Scientist: The target is a serine/threonine-protein kinase from Klebsiella pneumoniae: METYLTGNFLNQYEDINTLNEYDRENGKPCLLEAAQNAKRVLIKFWPKDESKNNDIIEDLWRYEIRQLHRLKGLPGLGDYISSIVDSGKDERGFYLVLDADFRVPLSYIFKEKKTLSLNKEWIRNSRRIENRIKLWHNFIRIIKAIELLHSQGLLHRHLDKDSILTDPRSLDFDFQLTGFEWSLRVHAVSDKHNEYTSRDLKINKQYSFYLIGLI

The starting binder is a nanobody, numbered sequentially: QVQLVESGGGVVQAGGSLRLSCAASGSISSINVMAWYRQAPGNVRRLVAAINVASGSTNYEDSVRGRFTISRDNAENTVSLQMNSLKPEDTAIYYCNVKYNSRNLGVKVSSWGQGTQVTVSS

The predicted pose of the binder on its target:
């Protein structure tokens, strides 16, 4: 075996399907769904760029891993926030694996010309009151996730259609928050702790702008 | 990456015919299998027909055998599904699927098209 040694991180997974392509312009990783031992996972992959310094990509990847591990240990989080199950790197790039339980990002659902699943067709049509109620019940889960993050001194800062996961085939209200690579830890100091509380109110306003974008 | 565009869906009377087409583009030289799946309301996505690119071997769901024909054209990057003797039970969103070897990922992966609606009215 004259080779490259560690091999391909993806070789441990089966039934790999590409959900989103790598978007270098916006810093969005390649997104894959796959299986391991009958368990469905979501894999984020940031490819290395041979022509550039990959330190920024690696830093974002390491940062998200740290935040997900911290959050995974917190009581009361349940499934409001995506759960990390593995991470790694090889010669091709950086990998982050989530136990997403068949969830995909809203961005994937919205780019389909036809629905992926009729069970969540209502996401695309908010004119009906029944559909707005379903949407609101799902967004309450995101609000709870954000409240828990803020209680731990973490600001998400990048809430968009890629940060929200849902299973399009499920009837459940199952929106789940992810995408922590741009999040910010704030340190409490006496006066800055009061400023942090005020910034939480500002972030809730910013969150409302993202909700409008989904409509 | 391999991008897929489906076409040919629509509304047709029972007993009628439709032909679906799926054009693959991008890194197409590594495609191993081309297939059609369908998903009816409230059901899981199921295989309808598949064709192995190297051998030309085909495989069909029992309910469509003899009525549907999967074929690959001479360009080798387009797969079609000829659907004859259509029944209301064939109403579904039809998805093109390819399996290919990805150079960027170094493994075999799948790609899906966006889906095309087929509605068979009685």

Colleague: All structures and outcomes here are computed predictions, not measurements.

Scientist: In the binder's CDR3 loop, Y100 grazes target T18. What would you anticipate from Y100T?

Colleague: A predicted decline, so Y100 stays. No reliable pose emerges; perhaps the ring supports the loop's shape.

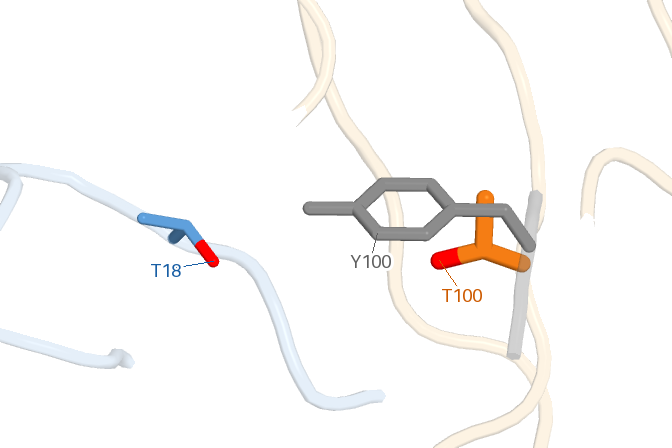
Y100T overlaid on the earlier pose near target T18, with the old side chain gray, the new orange and target residues blue. Throughout, dashed lines are the polar contacts of just the one model drawn; the text follows the consensus of the predictions, so the two can differ.

Scientist: Binder N104 makes a backbone hydrogen bond to target R92. How does N104M compare with the incumbent?

Colleague: It is predicted to bind far more tightly and becomes the incumbent. Methionine packs against target C30 and F45, a nonpolar patch that probably suits it better than asparagine. Binder Y95 also gains contact with target T115, and binder G106 with target N8.

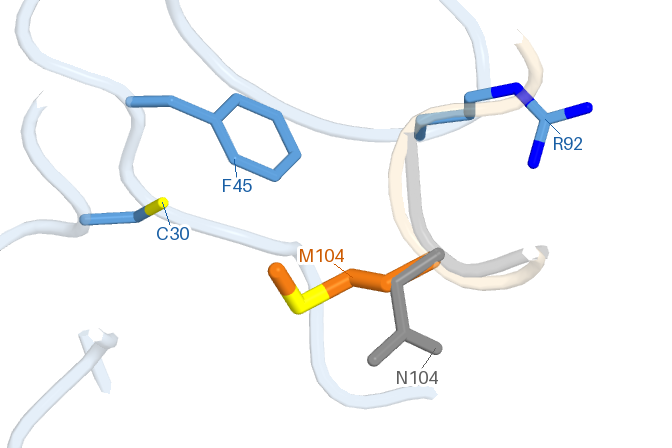
N104M with target C30, F45 and R92.

Scientist: That G106 contact is a backbone hydrogen bond. Does G106Y bind more tightly?

Colleague: No, far less tightly in the prediction, with no dependable pose. The loop may need glycine's small size or flexibility.

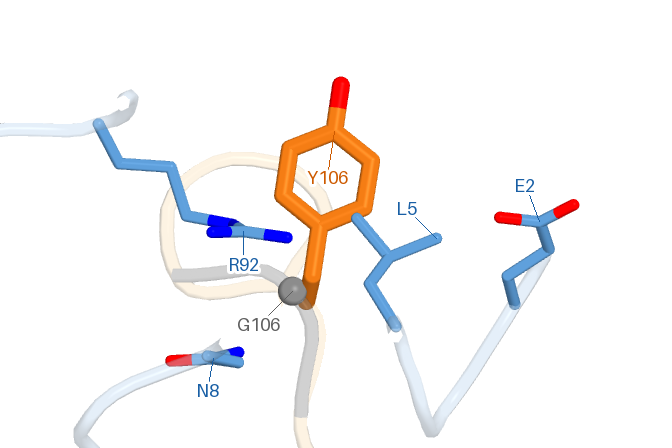
G106Y with target N8 and R92.

Scientist: Binder R103 has a backbone hydrogen bond to target R92, and V107 rests against target L10. Is R103Q with V107S an improvement or a regression?

Colleague: A large predicted regression, leaving the pose uncertain. Serine may sacrifice nonpolar packing, but neither edit is isolated.

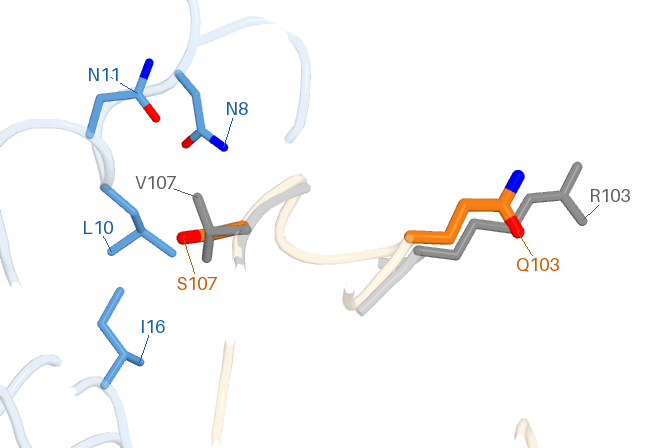
R103Q and V107S with target L10 and I16.

Scientist: Binder K108 brushes target I16, while S110 pairs backbones with target I16 and T18 and hydrogen-bonds to N17. What would you expect from K108Q with S110N?

Colleague: A predicted improvement, and both carry forward. N110 keeps those bonds and adds others to target D15 and the I16 backbone. Binder W112 gains a bond to target N17, though Y95 loses target T115. Q108 still only brushes the target, so asparagine's amide plausibly helps, but the credit can't be separated.

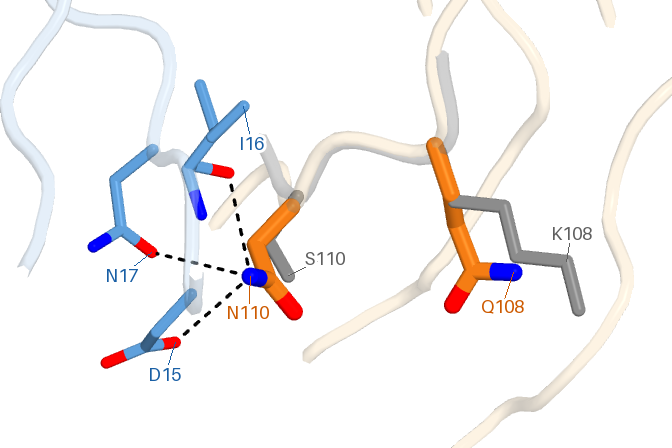
K108Q and S110N with target D15, I16 and N17.

Scientist: Binder Y100 skims target T18, and M104 now lies against target C30, F45 and P47. How does Y100L with M104L compare?

Colleague: Modelled binding is weaker. L100 has no stable contact, L104 misses target C30, and binder V109 and N110 each lose a contact with target T18. Branched leucine may lack methionine's reach, though losing Y100 could also matter.

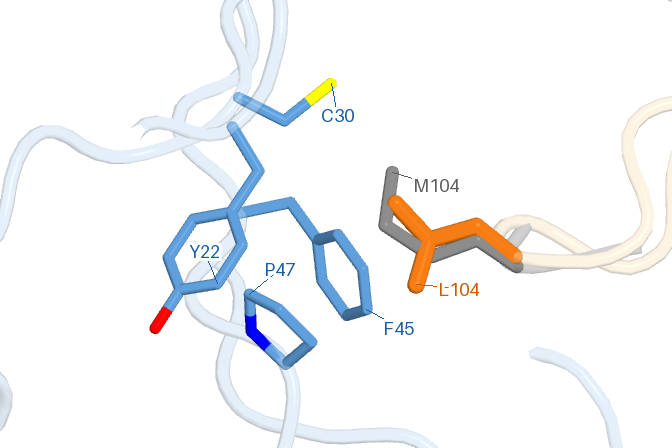
M104L with target C30, F45 and P47.

Scientist: Binder G106 bonds to target N8, and N110 to the target stretch from D15 to T18. Does G106L with N110V tighten binding?

Colleague: No, predicted binding is far weaker. L106 trades the N8 bond for packing against target R92. V110 keeps backbone pairing with target I16, but its side chain cannot hydrogen-bond. Either loss could contribute.

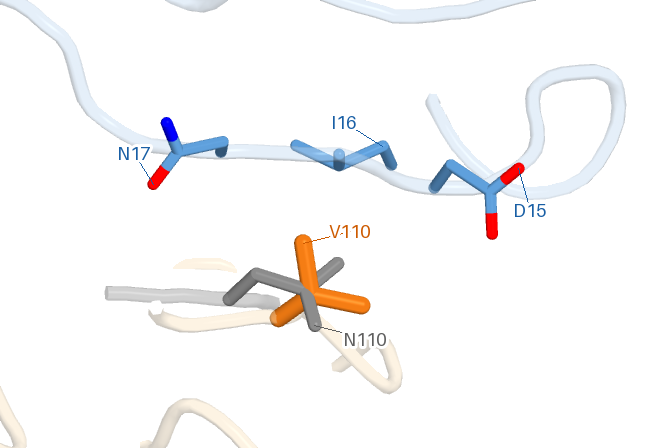
N110V with target D15, I16 and N17.

Scientist: Binder V109 sits against target I16 and T18. Is V109L a gain or a setback?

Colleague: A large predicted setback. Leucine keeps only I16, while binder M104 loses target C30 and N110 loses contacts with target D15 and N17. The longer side chain probably disturbs how the loop sits.

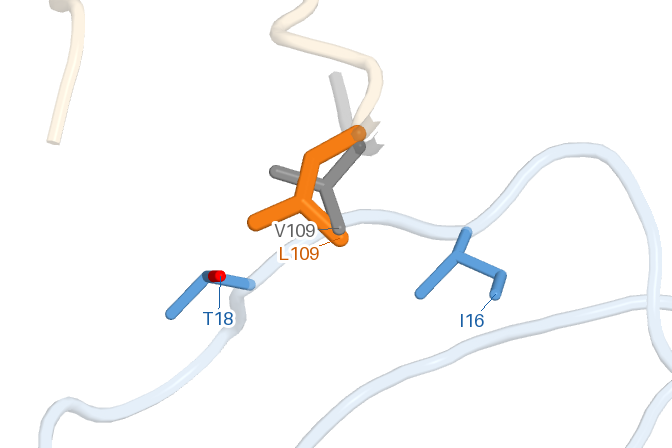
V109L with target I16 and T18.

Scientist: Binder R103 has its backbone bond to target R92, and Q108 lightly touches target I16. What about R103E with Q108P?

Colleague: A steep predicted decline. Both new residues merely graze those partners, and binder V109 and N110 lose their hold on target T18. Proline may distort the neighboring backbone pairing, although the charge reversal could also hurt.

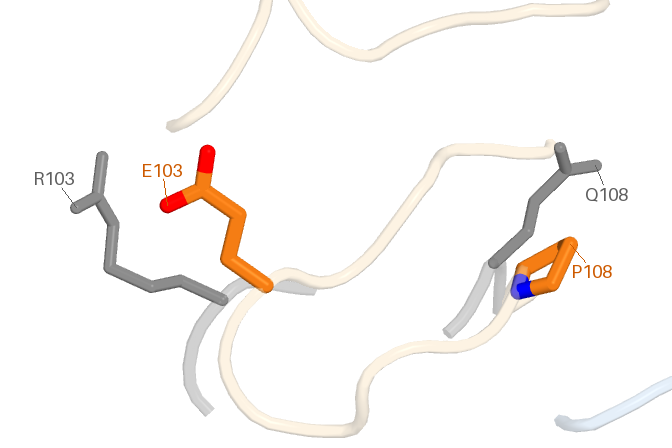
R103E and Q108P in the binder.

Scientist: Binder G106 bonds to target N8, and V107 contacts target L10 and I16. How does G106E with V107M fare?

Colleague: It is predicted to bind far more weakly. M107 keeps both partners, while E106 forms a salt bridge with target R92 but loses the N8 bond. That charge pair may not repay the loss of glycine.

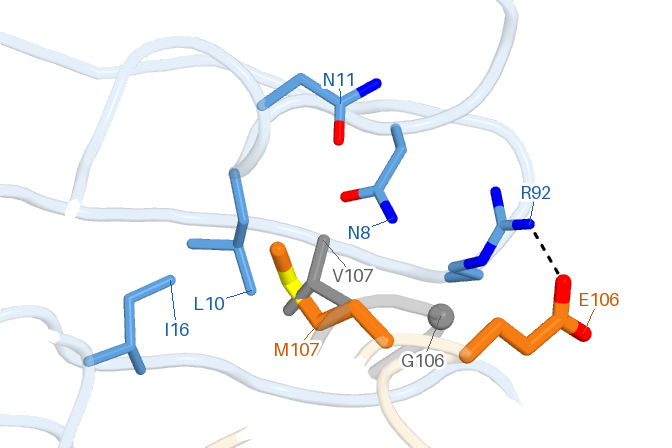
G106E and V107M with target N8, L10, I16 and R92.

Scientist: Binder V109 leans on target I16 and T18, and S111 just reaches T18. Does V109N with S111M bind more tightly?

Colleague: No, far less tightly by prediction. A polar amide may suit valine's spot poorly, but without a trustworthy pose, contacts can't explain it.

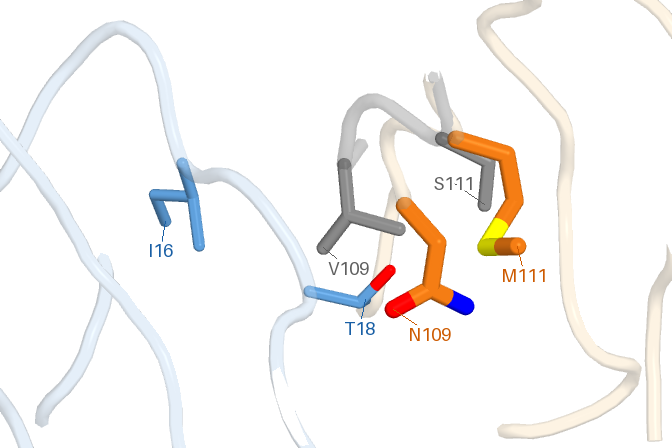
V109N and S111M overlaid on the earlier pose near target I16 and T18.

Scientist: With binder V107 against target L10 and I16, is V107M alone an improvement or a regression?

Colleague: Neither; predicted binding is about level, so V107 stays. Methionine covers the same nonpolar residues. That points to G106E as the problem in the earlier pair.

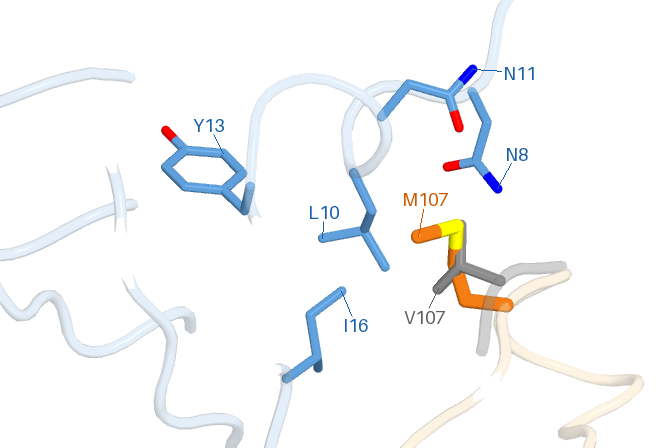
V107M with target L10 and I16.

Scientist: Binder R103 bonds to target R92, and M104 covers target C30, F45 and P47. What would you anticipate from R103E with M104P?

Colleague: A large predicted decline, with no convincing pose. Proline restricts the backbone and lacks methionine's reach, which may matter, but R103E could share the blame.

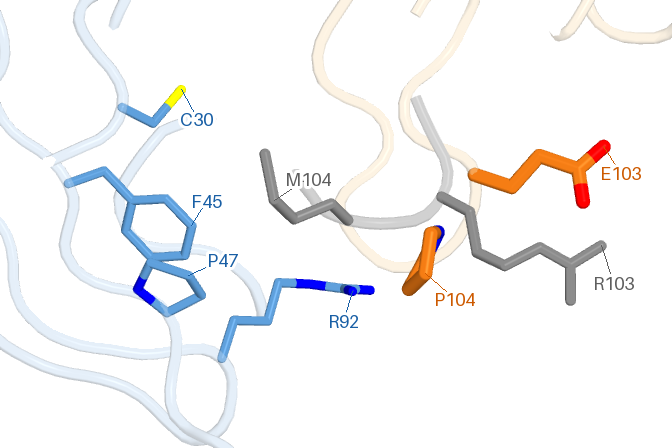
R103E and M104P overlaid on the earlier pose near target C30, F45, P47 and R92.

Scientist: Binder N32, in CDR1, has no lasting target contact, and R103 still bonds to target R92. How does N32L with R103K compare?

Colleague: It is predicted to bind more tightly and becomes the incumbent. Binder L32 has no lasting contact either, K103 only grazes target R92, and N110 loses its bond to target D15. The contacts don't explain this gain.

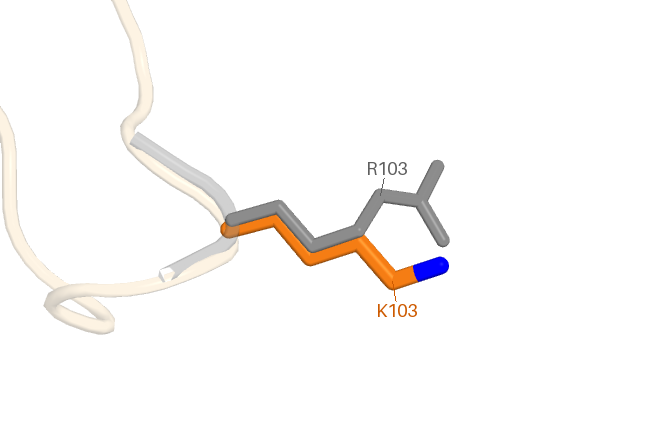
R103K in the binder.

Scientist: Binder K103 skims target R92, and M104 retains target C30, F45 and P47. Does K103E with M104E tighten binding?

Colleague: No, computed binding is far weaker. The pose shifts, and both glutamates make backbone hydrogen bonds to target R92, but E104 keeps only F45 of the patch. Binder S111 also loses a bond to target T18. Placing charge on a nonpolar surface is probably costly, though neither edit is isolated.

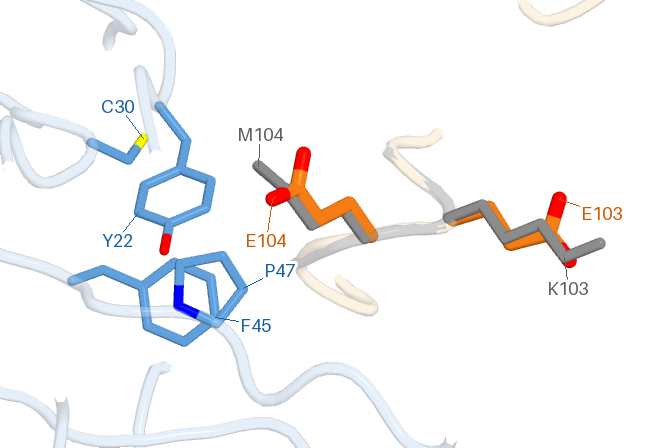
K103E and M104E with target C30, F45 and P47.

Scientist: Which design is best overall?

Colleague: The one carrying N32L, R103K, N104M, K108Q and S110N. Its predicted binding is far better than the starting design's, with moderate confidence in the interface.

Its sequence is: QVQLVESGGGVVQAGGSLRLSCAASGSISSILVMAWYRQAPGNVRRLVAAINVASGSTNYEDSVRGRFTISRDNAENTVSLQMNSLKPEDTAIYYCNVKYNSKMLGVQVNSWGQGTQVTVSS

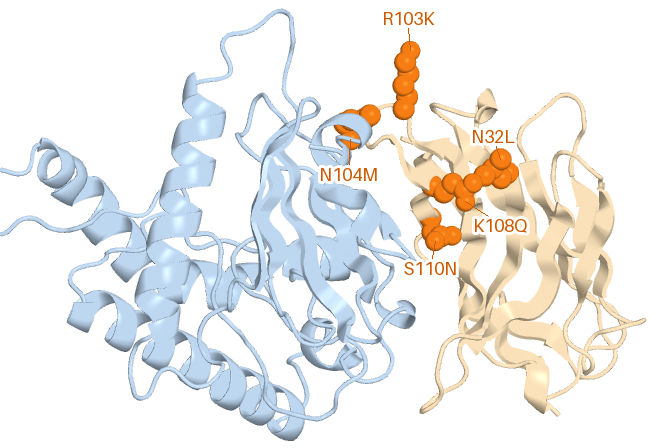
The final complex, with the target pale blue, the binder pale orange and changed side chains as orange spheres.

Scientist: What does this target want from a binder?

Colleague: The predictions favor a CDR3 that combines nonpolar packing with backbone pairing. That means methionine at 104 for target C30, F45 and P47, and valine or methionine at 107 for target L10 and I16. Binder L105, never varied, packs against target L10, L32 and F45.

They also favor glycine at 106, bonded to target N8, and compact valine at 109. At 110, a small polar residue such as asparagine appears to suit the backbone pairing with target I16 and T18.

They disfavor replacing binder Y100 or G106, or lengthening V109 to leucine. Judging only from paired edits, they also argue against glutamate at 103 or 104, proline at 104 or 108, and serine at 107.